The target is an N-acetyltransferase from Yersiniaceae. Its binding site spans helices, strands and loops, mixing aromatic and aliphatic surfaces with charged side chains.

Target sequence: MGRLFFGGSPLFTAPTAKPRDNPGRGTPQWAFTPRSQAMLRKMSEPEFAPWAQLFLADYAEDLRANYGFDALRAQAEAQQALQAVLPHGVETERQVLLVIESRHEVVGYLWYQRNEANAFIMDFLVLPPFRGAGHGRRALAELEAALAGEGIHELRLRVAADNPRARQLYEACDFQVTGYNMNKRF

Starting minibinder, 66 residues: MKELLESLLDNYDFFALVAKSGKAYIGSDGKFFESKSSKEVDIDDVVEEALKEEFKVPFFNAKYRY

Co-folded model of the target and the binder:
Amino acid sequence: MGRLFFGGSPLFTAPTAKPRDNPGRGTPQWAFTPRSQAMLRKMSEPEFAPWAQLFLADYAEDLRANYGFDALRAQAEAQQALQAVLPHGVETERQVLLVIESRHEVVGYLWYQRNEANAFIMDFLVLPPFRGAGHGRRALAELEAALAGEGIHELRLRVAADNPRARQLYEACDFQVTGYNMNKRF
Amino acid sequence: MKELLESLLDNYDFFALVAKSGKAYIGSDGKFFESKSSKEVDIDDVVEEALKEEFKVPFFNAKYRY
């Protein structure tokens, strides 16, 4: 009848480091770090197709490697799934596609679904040349601040069991495991 | 059927139901939404459609890159 669709690719990002807590007013870096150091921006329509190709390649490979699909079926299933979730691309309601930028370069992508009282991370990617530099941790911190400003204080995601590095990074960012889905073949 | 869809809502924060016809629903936050309109729909309406044609639940087992 149906198959489960799980969203969200976790990020390898190290735990959110606390900003140095300089208690005095007039700490210049904090007072002047607003918009000009923002990492997150909305994905533009021309950026959707290149991003979708990256996403579909990863998703199709996961279907092939972990669910036994042949390559052609995996690609077709991935395309159908993405179309169902993003029928209007970057303009799809409740789906927020963001680009992560640092120093005027695209360093990654962050896609989340906005619900009434929470957000669910659908995909989170730091591009290979930019990994290991804390970009994902900073992007998550910026997302949390933006969501809090909109009255949303819960961020959810799913991490695959075969990705312990991502799980460890999210646990270090104060995500808590809320349950396990298990199967047994016999 | 209804019990299966209720179980999916209880056990998953996000899933999609996709038919070959292109009809699709998003299950999230205990609710169903029609894909193209993003309108919330009653589970009984989803059950009715799932009895008319086969729906798949695509897997999102996204790769993680650091």

All structures and effects on binding are computed, not measured, with a model scoring each interface. Each trial alters the best design so far, called the template.

The first trial, Tyr66Gln, ranks better than the starting design and becomes the template. At the binder's C-terminus, tyrosine lies against target Arg165 and makes a backbone hydrogen bond to target Arg131. Glutamine keeps both contacts, packs against Arg131 and hydrogen-bonds to Arg165. Its polar amide plausibly suits these arginines, although the pose also shifts.

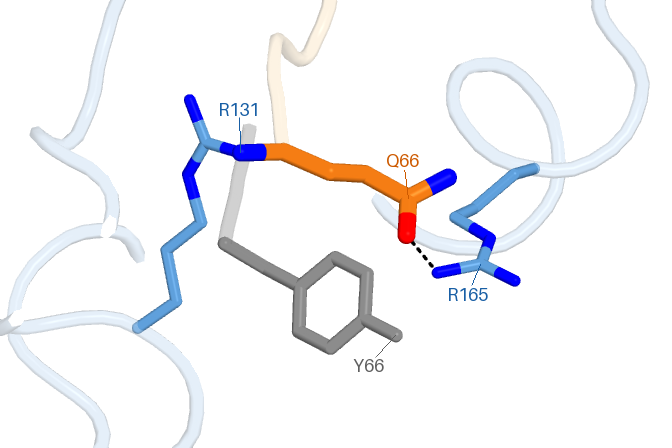
Tyr66Gln beside target Arg131 and Arg165, with the old binder overlaid on the new pose (old side chain gray, new orange, target residues blue). Throughout, dashed lines are the polar contacts of just the one model drawn; the text follows the consensus of the predictions, so the two can differ.

Trial 2 combines Asp13Lys with Lys31Arg and ranks far lower. The binder's loop residue Asp13 forms a salt bridge with target Arg156, whereas lysine puts a positive charge beside it. That repulsion probably outweighs the salt bridge that Arg31, on the binder's third strand, makes with target Glu116.

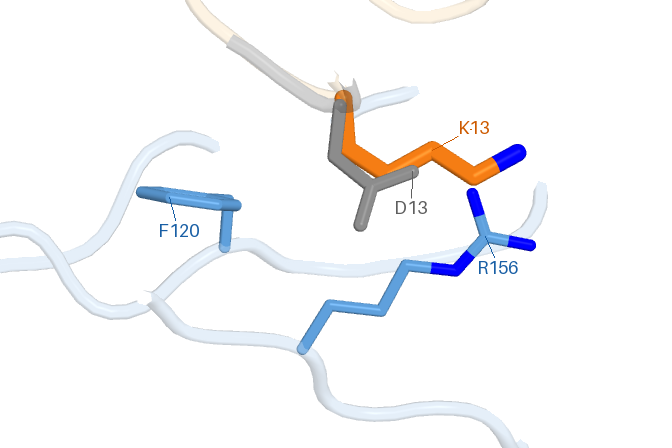
Asp13Lys beside target Phe120 and Arg156.

With Glu54Val and Asn61Gln, trial 3 underperforms in silico. Glu54 only grazes the target's N-terminus, but Asn61 hydrogen-bonds to target Arg158 and rests against target Ala160. The pose shifts, and neither new loop residue holds a steady contact. Glutamine may be too long here, though the two effects cannot be separated.

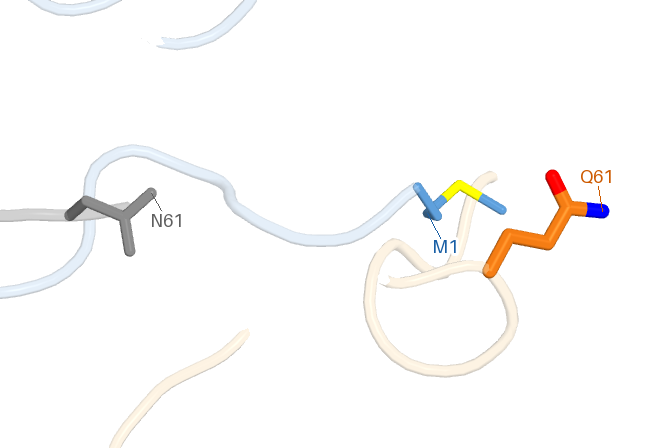
Asn61Gln and target Met1, with the old binder overlaid on the new pose.

Trial 4 pairs Ile26Leu with Arg65Ile and ranks higher. On the binder's second strand, leucine meets target Val85 as isoleucine does. In the binder's tail, Arg65 touches target Asp58 and Leu125, bridges to target Asp123 and bonds through its backbone to target Arg131; isoleucine simply leans on Arg131. Elsewhere, binder Asp29 gains a salt bridge to target Arg156, and binder Tyr64 a hydrogen bond to the backbone of target Arg137. A smaller, uncharged residue may help the tail settle. Both changes are carried forward.

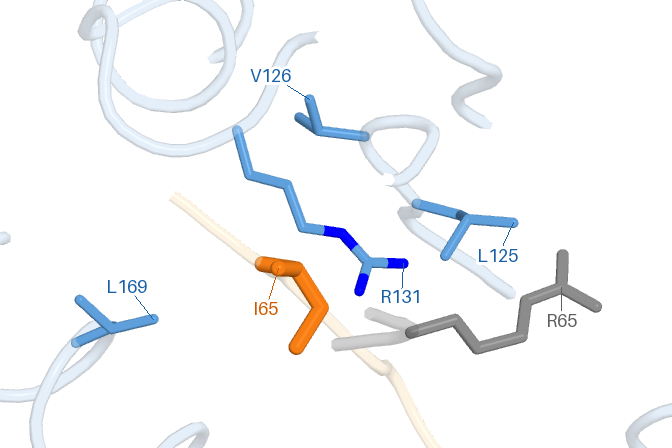
Arg65Ile among target Leu125, Val126, Arg131 and Leu169, with the old binder overlaid on the new pose.

Trial 5, Asn61Asp with Ile65Arg, is far inferior by the score. In the template, these positions touch target Arg158, Ala160 and Arg131. The variant cannot be placed reliably, so its contacts offer no explanation.

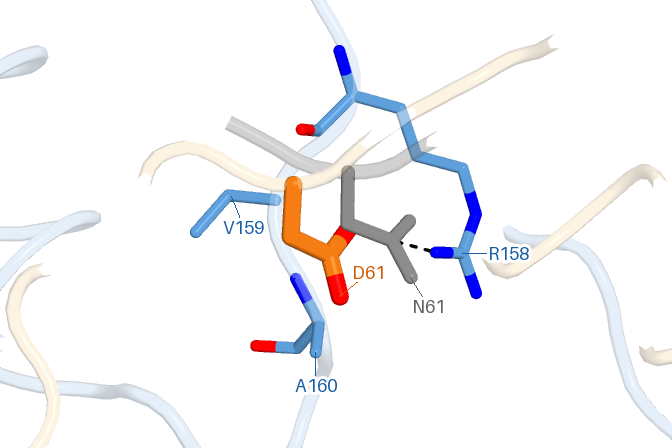
Asn61Asp beside target Arg158, Val159 and Ala160.

Ile65Arg alone, in trial 6, also ranks far worse. Replacing the isoleucine that lies against target Arg131 leaves the pose uncertain, so this change could account for trial 5. Charge repulsion is one possibility, but earlier templates with Ile26 accommodate Arg65, so the penalty appears to depend on context.

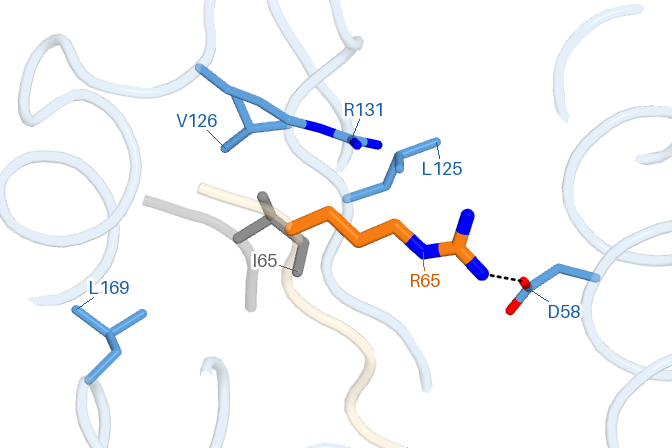
Ile65Arg among target Asp58, Leu125, Val126, Arg131 and Leu169.

Trial 7 makes Phe14Pro and Gln66Tyr, and ranks much lower, with no dependable pose. Phe14, on the binder's first strand, nestles among target Val85, Gln113, Phe120 and Met122, while Gln66 in the template touches target Leu169. Proline removes both an aromatic ring and a backbone hydrogen-bond donor, making it the likelier cause, though it is not tested alone.

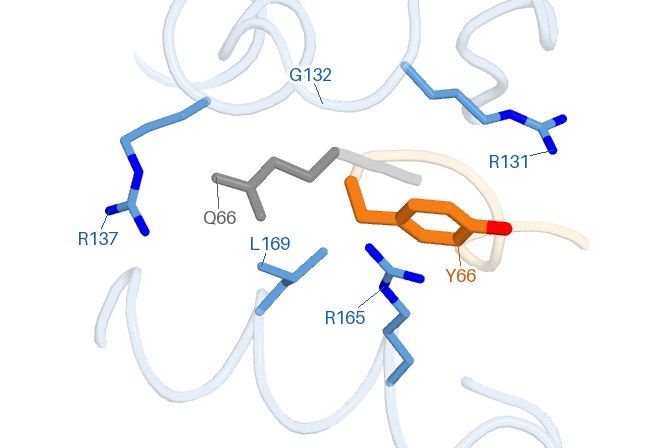
Gln66Tyr among target Arg131, Gly132, Arg137, Arg165 and Leu169.

In trial 8, Asp13Gly ranks worse. Glycine loses the salt bridge to target Arg156 and scarcely reaches target Phe120, and binder Asp29 loses its bonds to target Asn118 and Arg156. Together with trial 2, this suggests that position 13 needs its negative charge.

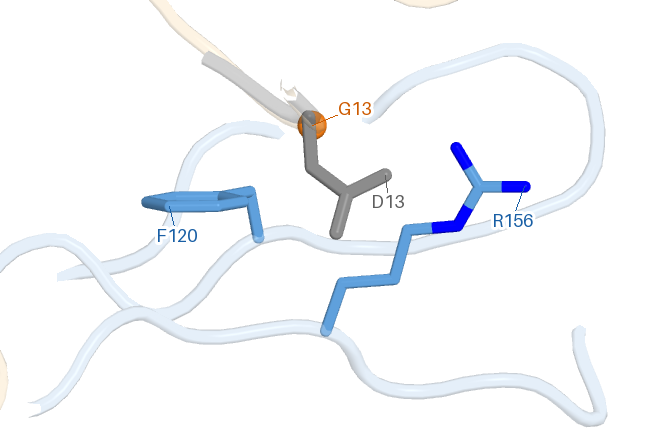
Asp13Gly beside target Phe120 and Arg156.

Asn61Phe, trial 9, underperforms badly in silico. The ring cannot reproduce asparagine's hydrogen bond to target Arg158, and only brushes that residue and target Tyr59. The binder shifts, losing contacts with target Gln80, Ala84 and Arg156. The position seems to suit a short polar side chain.

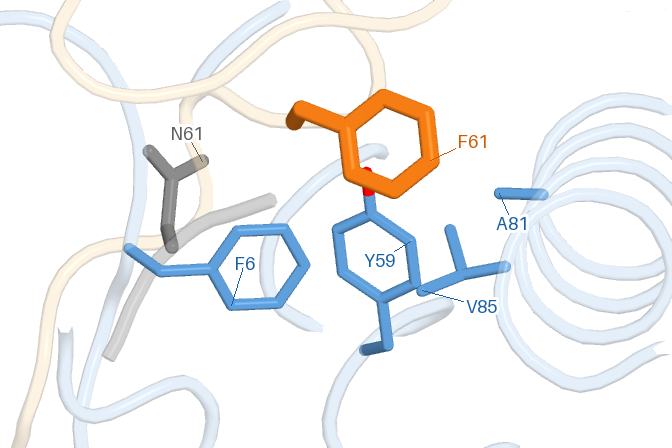
Asn61Phe with target Phe6, Tyr59, Ala81 and Val85, the old binder overlaid on the new pose.

Trial 10, Ala62Trp, is inferior by the score. Alanine fits against target Leu157 and Tyr170 while its backbone pairs with that of target Arg158. Tryptophan instead reaches target Phe55, Met122 and Asp123; the pose moves, and binder Phe60 leaves target Trp111. The added bulk apparently displaces the loop at a cost the new contacts do not repay.

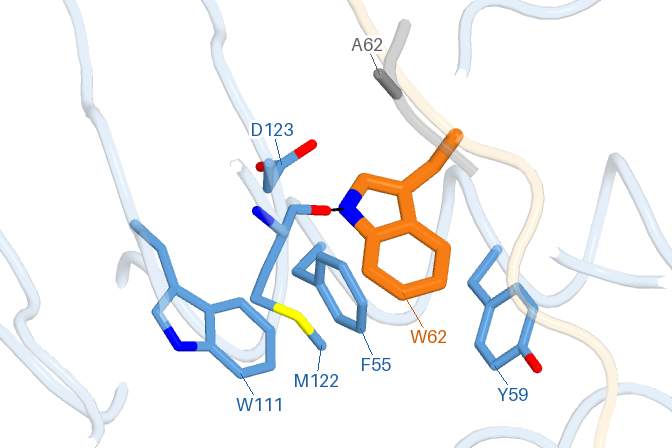
Ala62Trp among target Phe55, Tyr59, Trp111, Met122 and Asp123, with the old binder overlaid on the new pose.

Met1Ile and Glu53Tyr together rank far lower in trial 11. Binder Met1 rests on target Leu4, and Glu53 skims target Gly2 and Arg3; neither replacement keeps a stable contact. Binder Phe55 and Val57 also lose backbone hydrogen bonds to target Phe5, suggesting that pairing with the target's N-terminal segment comes undone. Either change could be responsible.

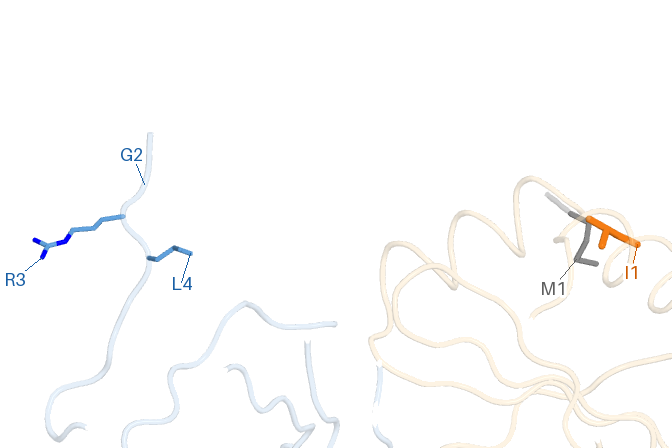
Met1Ile beside target Gly2, Arg3 and Leu4.

Trial 12 joins Tyr64Ala to Ile65Arg and ranks far worse. In the template, binder Tyr64 sits among target Phe124, Gly136, Leu169, Tyr170 and Cys173 and hydrogen-bonds to the backbone of target Arg137. Alanine is probably too small to fill that space. However, the variant has no reliable pose, and Ile65Arg alone already brings a large drop, so the cost of removing the ring remains unknown.

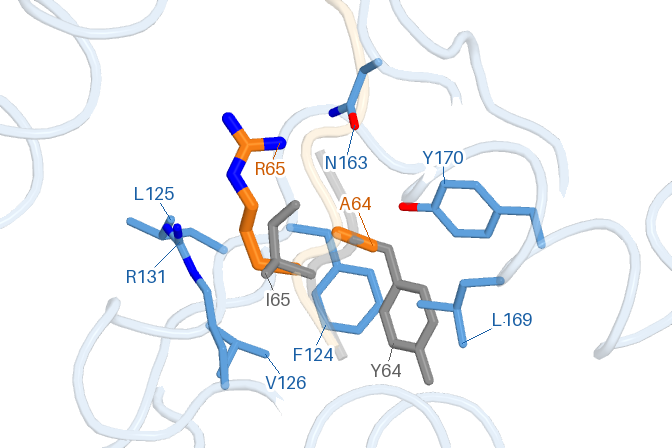
Tyr64Ala and Ile65Arg among target Phe124, Leu125, Val126, Arg131, Asn163, Leu169 and Tyr170.

Trial 13, Ile65Ala, ranks about level with the template, which keeps isoleucine. Alanine gives up the packing against target Arg131 and only grazes target Val126 and Leu169. Avoiding arginine here therefore seems to matter more than isoleucine's particular shape.

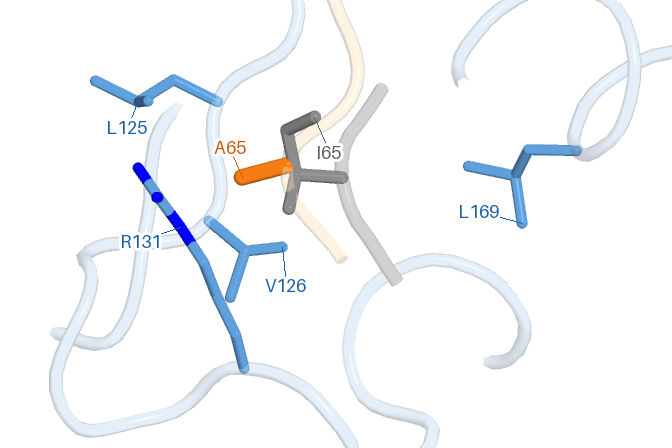
Ile65Ala among target Leu125, Val126, Arg131 and Leu169.

With Leu17Phe, trial 14 is far inferior by the score. Leucine, on the binder's first strand, makes only slight contact with target Leu4, whereas phenylalanine lies against target Gly2. The pose shifts, binder Met1 and Leu5 leave target Leu4, and binder Asp29 loses its salt bridge to target Arg156. The larger ring may crowd the target's N-terminal segment, with effects that spread across the interface.

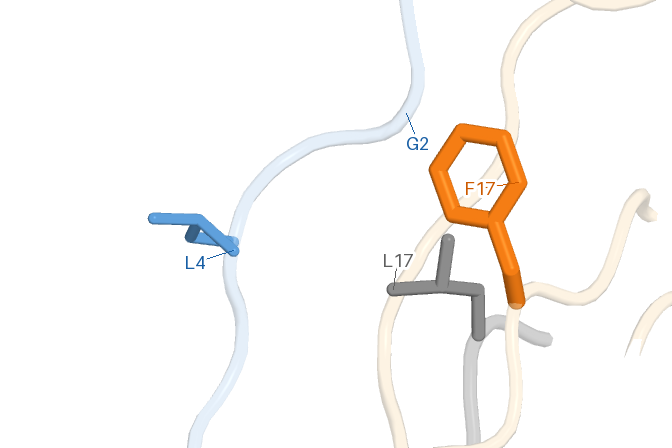
Leu17Phe beside target Gly2 and Leu4.

Phe33Tyr and Phe59Gln, in trial 15, rank much lower. In the template, Phe33 on the binder's third strand rests against target Arg94. Binder Phe59, in a loop, touches target Phe6 and Arg158 and bonds through its backbone to target Tyr59. Tyrosine only adds a hydroxyl, while glutamine removes a whole ring and so seems the likelier cause. The pose is too uncertain to confirm this, and neither change is tested alone.

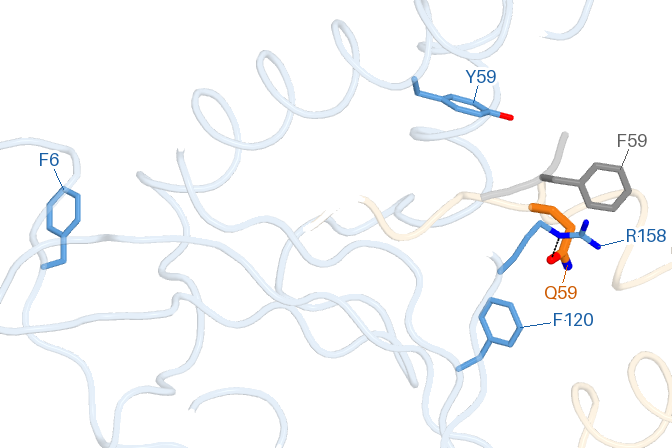
Phe59Gln among target Phe6, Tyr59, Phe120 and Arg158.

Trial 16 combines Pro58Ala with Asn61Asp and outperforms the template in silico. On the binder's fourth strand, proline packs against target Ala81, which alanine hardly reaches. Aspartate keeps asparagine's contact with target Ala160 and turns the hydrogen bond to target Arg158 into a salt bridge. Binder Lys63 also gains a salt bridge to target Asp58. Adding a complementary charge without adding length is a plausible benefit, though removing proline may also free the backbone. The result fits the idea that Ile65Arg drives the loss in trial 5. Both changes are carried forward.

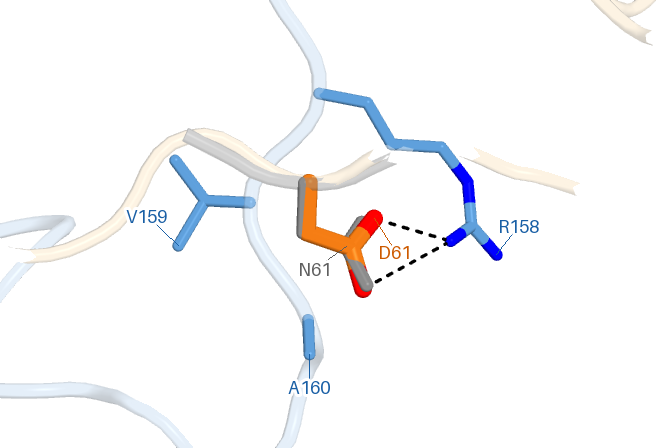
Asn61Asp beside target Arg158, Val159 and Ala160.

The design from trial 16 is the best overall and ranks far higher than the start. It carries Ile26Leu, Pro58Ala, Asn61Asp, Arg65Ile and Tyr66Gln, and its interface is predicted with confidence.

Final sequence: MKELLESLLDNYDFFALVAKSGKAYLGSDGKFFESKSSKEVDIDDVVEEALKEEFKVAFFDAKYIQ

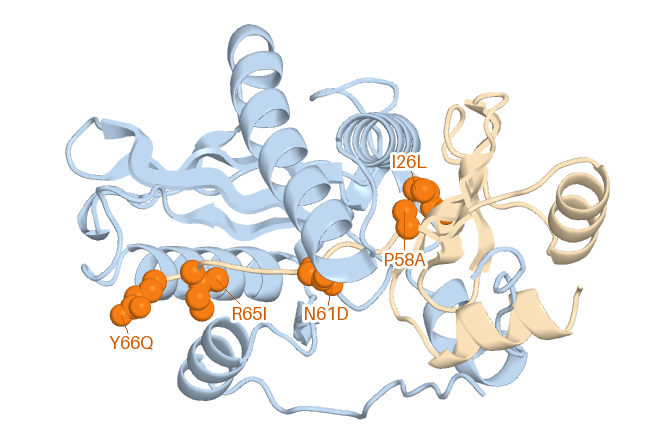
The whole final complex, with the target pale blue, the binder pale orange and the side chains that differ from the start as orange spheres.

Against this target, the predictions favor a nonpolar center flanked by matched charges. Binder Phe14 and Phe60 share target Val85 and Met122, with binder Leu26 and Phe59 adding further packing, although the case for these residues rests on contacts and paired changes. Short acidic side chains are favored at binder positions 13 and 61, facing target Arg156 and Arg158. In the binder's tail, the predictions prefer a small residue at 62, an uncharged one such as isoleucine or alanine at 65, and glutamine over tyrosine at 66. They disfavor removing or reversing the charge at 13, restoring arginine at 65, and placing bulky rings at 17, 61 or 62, each of which shifts the modelled pose.